Shaping a minibinder for the phosphocarrier protein HPr

The target is HPr from Eubacteriales, a small protein that relays phosphoryl groups during bacterial sugar uptake.

Target sequence: MKQFSYTIKAAHGIHAIPAALLAQEANKYDSFISIIKSSIETDMARPVKVMAMSIKQGDTVTIHIEGEDEDLAAMELEAFFRRWL

The starting binder, 63 residues long: SERERAAALIEAVLDLLEEYREERESNEDGAEVEFSEADYRSFDILRRMYERGRYDVDFEELF

Predicted starting complex, target first:
């Protein structure tokens, strides 16, 4: 199991574009990947559900990764967040 | 490549839009999600990319 937290810097938060790309990224791995805000856990592979979380600039989220390739997935996802969010 | 990156992005957005349509038709909670002005602007940029065959996208403009 891997987990990291991130505070969103992107002005528009996790709107449709990042939600779609995160879902696409999540589908690359043989791991279960979820995003957590305020105790609400959502499957990252479900982009409309992720949009419904209303994650905004300044919000802190926790990414939970559990599976066979969790180390790679966590590394790549953290890099994505740092670059774009 | 720029073309491959743009194609992957378009595919990801199309998958999101299909999920949105399905949830709206089934009256799921996701059907209450609304696209923002930023979303519509990004969708328009992607549409014009696809129609004009230009994939040299400033990725930062989409976020």
């Amino acid at each position: 199991m891997k987990q990291f937290s991130y505070t969103i810097k992107a002005a528009h938060g996790i709107h449709a574009i990042p939600a779609a790309l995160l879902a696409q990224e999540a589908n690359k791995y043989d791991s279960f990947i979820s995003i957590i805000k305020s105790s609400i856990e959502t499957d990252m592979a479900r982009p409309v559900k992720v949009m419904a979380m209303s994650i905004k600039q300044g919000d802190t989220v926790t990414i939970h990764i559990e599976g066979e390739d969790e180390d790679l997935a966590a590394m790549e996802l953290e890099a994505f967040f740092r670059r774009w969010l | 490549s720029e073309r491959e990156r743009a194609a992957a992005l378009i595919e990801a957005v199309l998958d999101l839009l299909e999920e949105y349509r399905e949830e709206r038709e089934s009256n799921e909670d996701g059907a209450e999600v609304e696209f923002s002005e930023a979303d519509y602007r990004s969708f328009d940029i992607l549409r014009r990319m696809y129609e004009r065959g230009r994939y040299d996208v400033d990725f930062e403009e989409l976020f």

The site on HPr is largely helical. It includes a hydrophobic stretch from Ala16 to Leu21, a patch around Val48 and Met51 bordered by Arg46 and Lys49, and a corner formed by Phe80, Arg83 and Trp84. His12 and His15 lie in a nearby loop. All structures and binding effects described here come from computation, not measurement.

Each candidate carries several swaps in the binder and is compared with the baseline, the best design up to that point.

Against the target, Leu16→Ala + Glu23→Ala + Asp39→Glu is predicted to perform far worse than the baseline. No reliable bound structure emerges. In the baseline, first-helix Leu16 rests on HPr's Ala16, Ala20, Pro47, Val48 and Met51, Glu23 forms salt bridges with HPr's Arg46 and Lys49, and second-helix Asp39 hydrogen-bonds to HPr's His15 and Ala16 backbone. Any of these changes could be responsible.

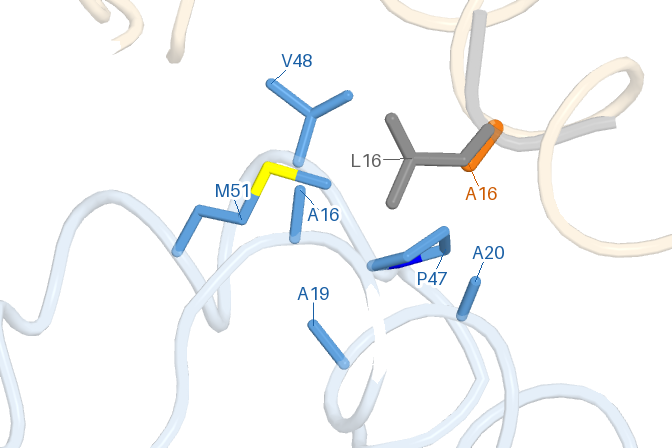
Leu16→Ala near HPr's Ala20, Pro47, Val48 and Met51, with the old side chain in gray, the new one in orange and target residues in blue. Each close-up shows one of several predicted models, with close polar atoms joined by dashes; only those that persist from model to model count as bonds in the text.

The Ala12→Phe + Val33→Thr + Glu60→Tyr candidate is expected to bind far less avidly, and its placement is uncertain. Phenylalanine may crowd the first helix where Ala12 meets HPr's Ala20 and Gln24. Threonine brings a hydroxyl to a loop position that lay on the target's nonpolar Val48, Met51 and Ala52, and tyrosine cannot keep the salt bridge to its Arg83.

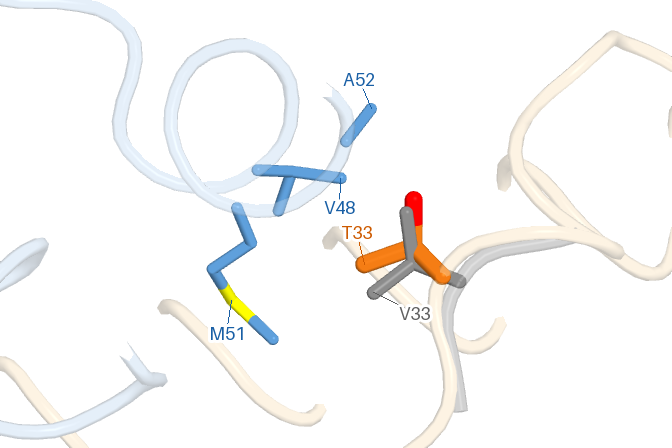
Val33→Thr beside HPr's Val48, Met51 and Ala52.

In terms of predicted binding, Glu11→Leu + Ala12→Val + Phe35→Val is a large step backward, with no convincing complex. Glu11 only grazed HPr's Gln24, so suspicion falls on the other swaps. Branched valine may fit poorly at position 12, while at loop position 35 it lacks the reach of the ring that covered HPr's Ala16 and Met51.

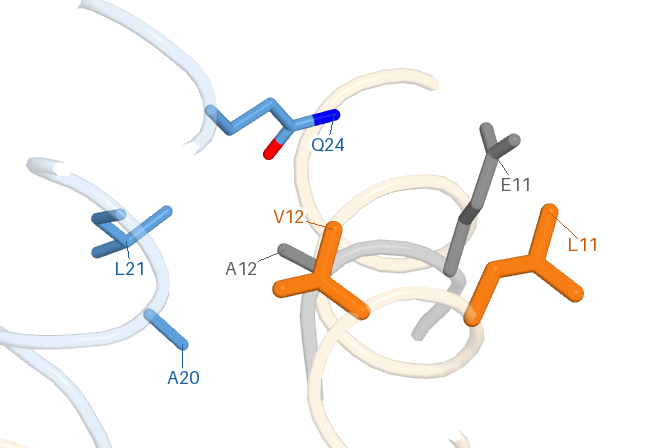
Ala12→Val and Glu11→Leu near HPr's Ala20, Leu21 and Gln24.

For Ala8→Arg + Tyr20→Ala, the prediction is a loss in affinity. Arginine merely keeps the backbone hydrogen bond that Ala8 made to HPr's Gln24. Removing the Tyr20 ring from the first helix leaves little contact there with HPr's Val48, and the binder's Glu19 loses its hydrogen bond to that residue's backbone. The tyrosine may help seat this part of the helix.

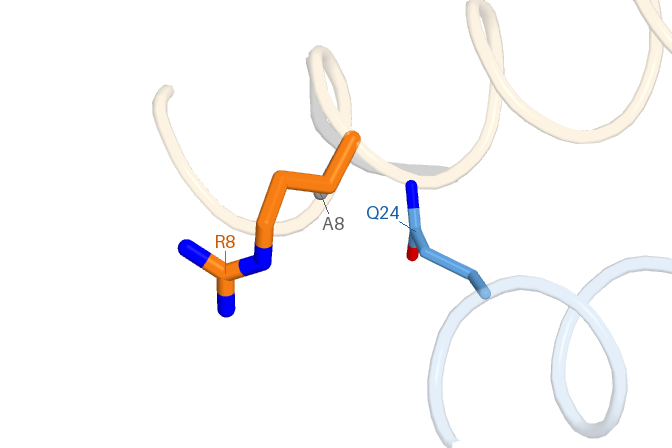
Ala8→Arg beside HPr's Gln24.

Against HPr, Tyr20→Trp + Gly30→Ala + Asp39→Asn is expected to perform far worse, yielding no dependable model of the complex. Tryptophan adds bulk over the target's Val48, alanine restricts a loop that only brushed that residue, and asparagine removes the charge beside the target's His15. Their effects cannot be separated.

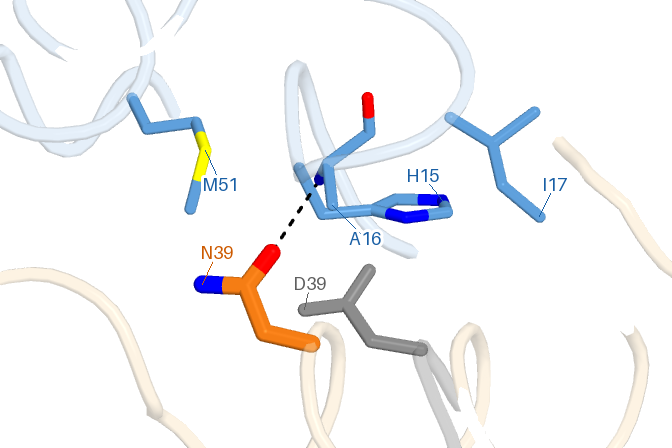
Asp39→Asn near HPr's His15, Ala16 and Ile17.

The Ala8→Phe + Phe59→Tyr + Phe63→Met candidate is predicted to bind about as well as the baseline. Phe8 trades its backbone hydrogen bond for packing on HPr's Leu21, Gln24 and Lys28, while Tyr59 stays on HPr's Leu21 and Trp84. At the binder's tip, Met63 gives up the target's Ile17, Leu21 and Phe80, keeps Pro18 and Trp84, and reaches Leu85. Gains and losses may cancel.

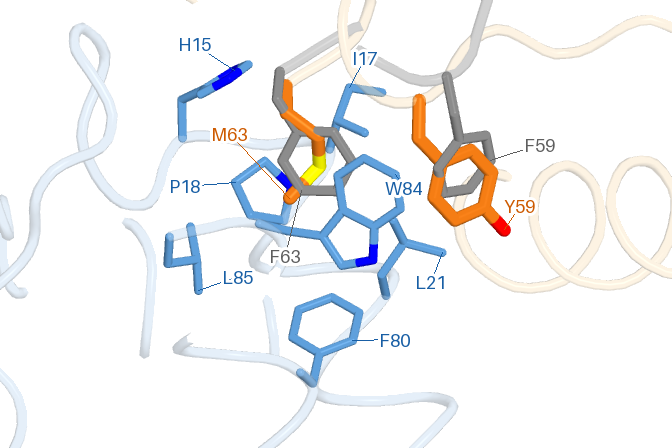
Phe63→Met and Phe59→Tyr among HPr's Pro18, Leu21, Phe80 and Trp84.

For binding, Leu16→Ala + Asp39→Glu is a large predicted setback, with no well-defined bound position. Glu23 is intact here, so the first candidate's decline does not require losing its salt bridges. A cavity over HPr's Pro47, Val48 and Met51, an overlong acid at its His15, or both could be enough.

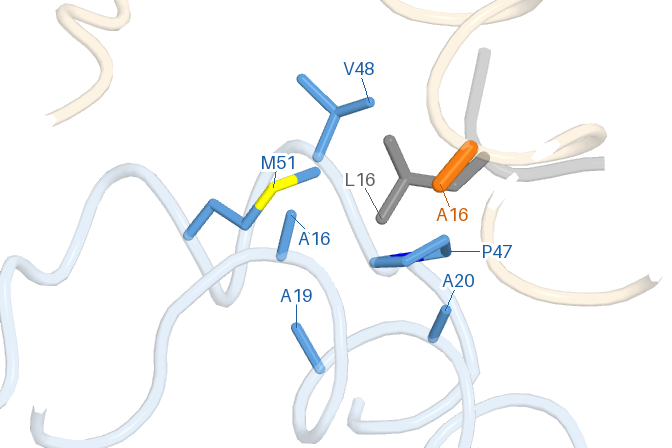
Leu16→Ala facing HPr's Ala20, Pro47, Val48 and Met51.

Leu17→Ala + Ala38→Phe is expected to cost affinity. On the second helix, Phe38 extends the alanine's contact with HPr's His12 to His15. The binder's Ala12 picks up HPr's Leu21, but Phe59 leaves it, and Asp39 stops packing on His15. Binder position 17 has no lasting target contact in either form, so the leucine might matter by supporting the binder's own fold.

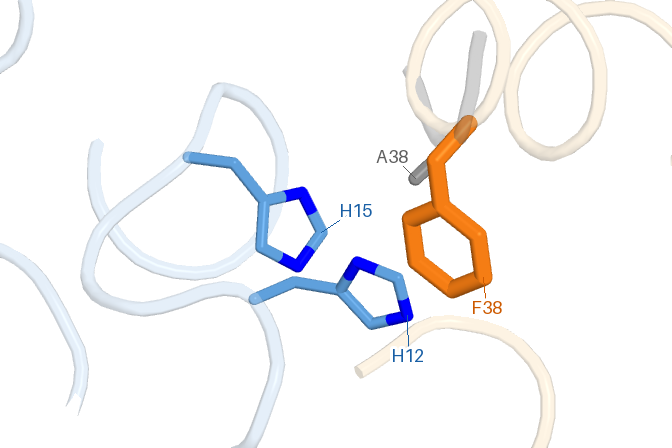
Ala38→Phe beside HPr's His12 and His15.

Against the target, Leu9→Ala + Glu22→Arg + Ala38→Phe is predicted to perform better, and all three swaps enter the baseline. Phe38 again spans HPr's His12 and His15, flat rings that suit an aromatic partner, while Asp39 stops packing on His15 and the binder's Leu62 gains a backbone hydrogen bond to it. In the first helix, Ala9 largely withdraws from HPr's Leu21 as Ala12 meets it, and Arg22 makes no steady contact. Since Phe38 also appears in the preceding loss, its companions evidently matter.

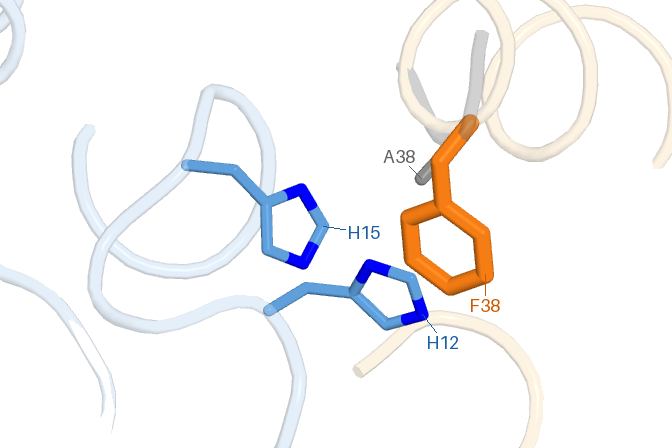
Ala38→Phe with HPr's His12 and His15.

The Glu28→Leu + Phe59→Trp candidate is expected to bind about as avidly as this new baseline. Loop residue Glu28, which paired with HPr's Lys49 at the start, now has no steady partner, and leucine finds none either. Trp59 keeps HPr's Trp84 but loses Leu21, and the binder's Glu23 slips off the target's Val48, at no apparent net cost.

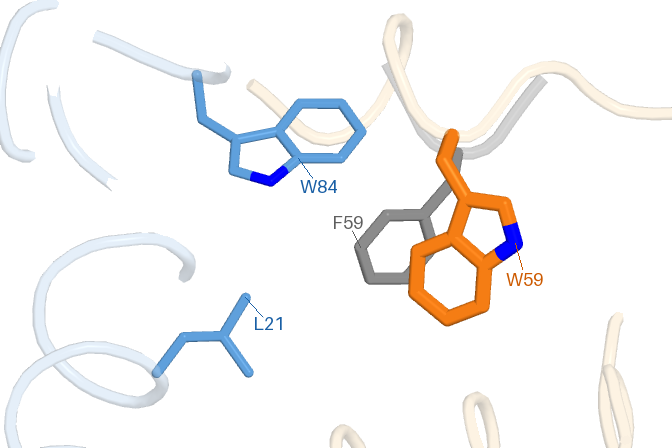
Phe59→Trp near HPr's Leu21 and Trp84.

In terms of modelled binding, Phe35→Val + Asp39→Val is a large step backward, leaving the binding mode unresolved. Valine's side chain cannot make Asp39's hydrogen bonds to HPr's His15 and Ala16 backbone, and it offers less surface than Phe35 to the target's Met51. Both this and the earlier candidate with Val35 fare badly, although neither isolates it.

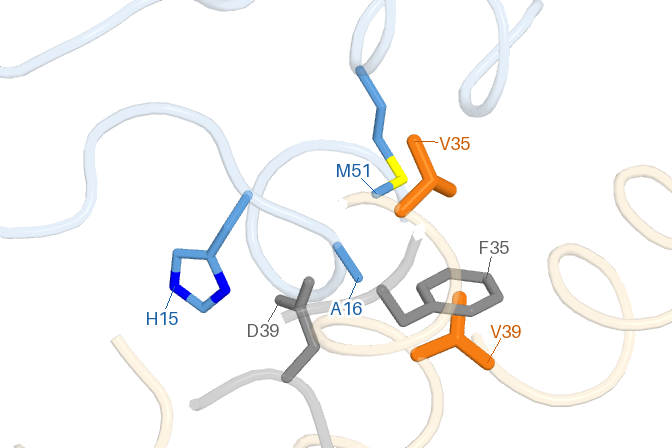
Asp39→Val and Phe35→Val near HPr's His15, Ala16 and Met51, with the variant laid onto the earlier design's pose.

The prediction for Leu16→Ala + Tyr20→Ala + Glu32→Ser is a large loss in affinity, with no trustworthy docked structure. Glu32 had no stable contact with HPr. The other swaps strip neighboring helical turns of side chains that lay on the target's Val48, probably leaving that hydrophobic patch poorly covered.

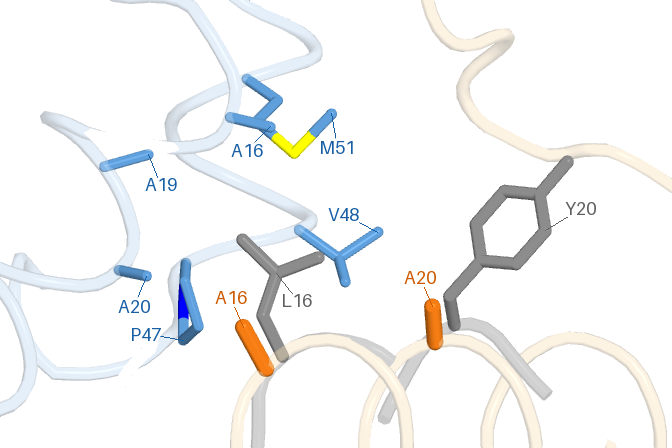
Leu16→Ala and Tyr20→Ala near HPr's Pro47, Val48 and Met51.

Against HPr, Leu46→Met + Phe63→Val is predicted to perform worse. Second-helix position 46 only skims the target's Ile17 with either side chain. Val63 keeps the backbone hydrogen bond to HPr's His15 and packing on Pro18 and Trp84, but loses Ile17, Leu21 and Phe80. Unlike methionine earlier, it gains nothing in return, suggesting that valine is too short for this pocket.

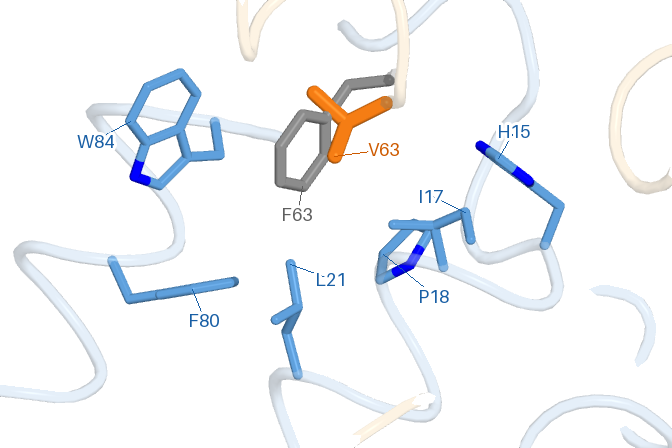
Phe63→Val among HPr's Ile17, Pro18, Leu21, Phe80 and Trp84.

The Glu23→Ile + Leu62→Ile candidate is predicted to bind more avidly, and it becomes the baseline. Ile23 gives up the salt bridges to HPr's Arg46 and Lys49 but remains on Val48, a good match for a nonpolar side chain. The binder's loop takes over the polar contacts: Glu28 pairs with both basic residues, and the Asp29 backbone hydrogen-bonds to Lys49. Near the binder's end, Ile62 keeps its bond to HPr's His15 and adds packing on Ile17. Either swap may supply the gain.

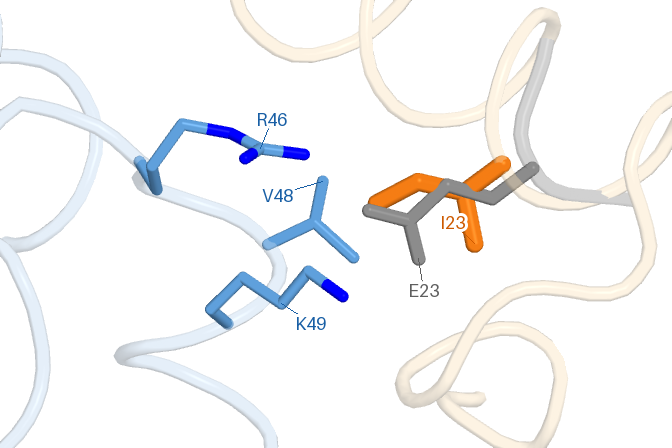
Glu23→Ile beside HPr's Arg46, Val48 and Lys49.

For binding, Leu16→Ala + Ile45→Tyr is a predicted step backward. The binder's new Ala16 still touches HPr's Ala20 and Pro47, but no longer its Ala16, Val48 or Met51, and Glu60 stops packing on the target's Arg83. Second-helix position 45 has no steady contact before or after, so the missing leucine is the likelier cause.

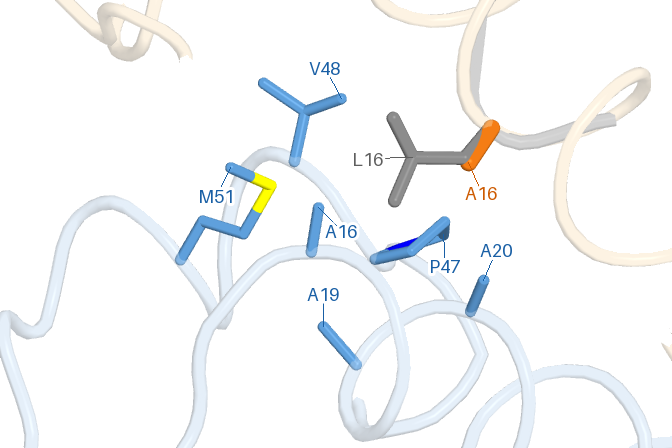
Leu16→Ala opposite HPr's Ala20, Pro47, Val48 and Met51.

Asp39→Glu + Glu60→Arg makes no real difference to computed affinity. Glu39 loses the hydrogen bond to HPr's His15 but packs against it and still bonds to HPr's Ala16 backbone. Arg60 stays on the target's Trp84 and replaces the Arg83 salt bridge with a hydrogen bond to that residue's backbone. Glutamate is thus tolerated at 39 in this setting, which points toward Leu16→Ala in the earlier candidates that combined them.

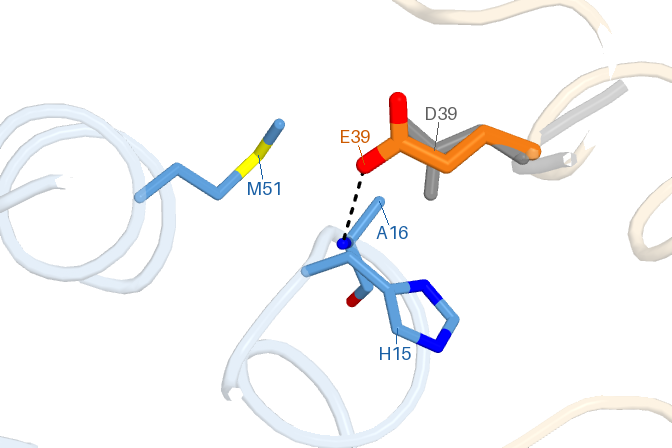
Asp39→Glu near HPr's His15, Ala16 and Met51.

Against the target, Leu16→Ala + Phe59→Trp + Ile62→Leu is predicted to perform far worse. The binder's Ala16 retains only HPr's Pro47, Leu62 gives up the packing on HPr's Ile17, and Glu60 no longer packs on HPr's Arg83. Trp59 rests on the target's Trp84 as phenylalanine did. Thinner hydrophobic contact at both 16 and 62 plausibly explains the drop.

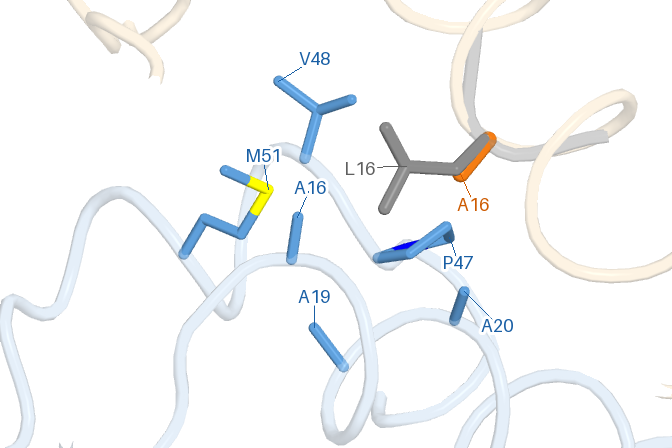
Leu16→Ala across from HPr's Ala20, Pro47, Val48 and Met51.

The best design overall carries Leu9→Ala + Glu22→Arg + Glu23→Ile + Ala38→Phe + Leu62→Ile. It is predicted to bind far better than the starting binder, through a confidently modelled interface.

Its sequence: SERERAAAAIEAVLDLLEEYRRIRESNEDGAEVEFSEFDYRSFDILRRMYERGRYDVDFEEIF

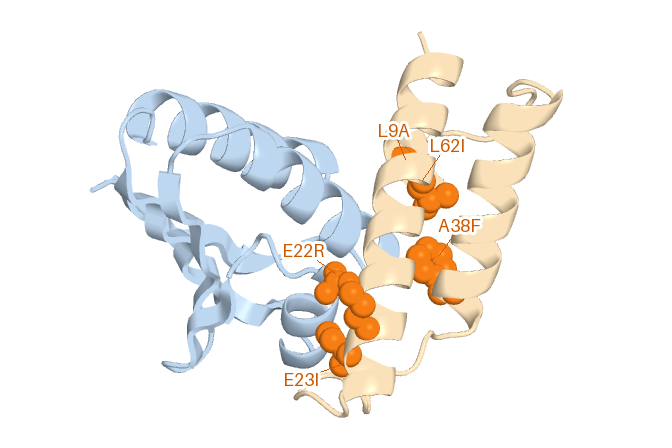
The whole final complex, with HPr in pale blue, the binder in pale orange and side chains that differ from the start as orange spheres.

The predictions favor a binder that covers HPr's Val48 and Met51 patch with substantial hydrophobic side chains. Binder Leu16 has the strongest case, since every candidate with alanine there loses ground, though always alongside other swaps. Tyr20, Ile23, Val33 and Phe35 surround it, while the acids Glu19 and Glu28 engage the target's basic rim at Arg46 and Lys49.

Around HPr's His12, His15 and Ala16, the favored design offers an aromatic ring at 38 and an acid at 39. Binder Ser42, Phe43 and Ile62 cover the target's Ile17, and a large nonpolar residue at 63 reaches its Pro18 and Trp84. Binder positions 8, 59 and 60 appear more accommodating.

With the caution that no swap is tested alone, the predictions argue against shrinking binder positions 16, 20, 35 or 63 to alanine or valine, enlarging Ala12, or removing the charge at 39.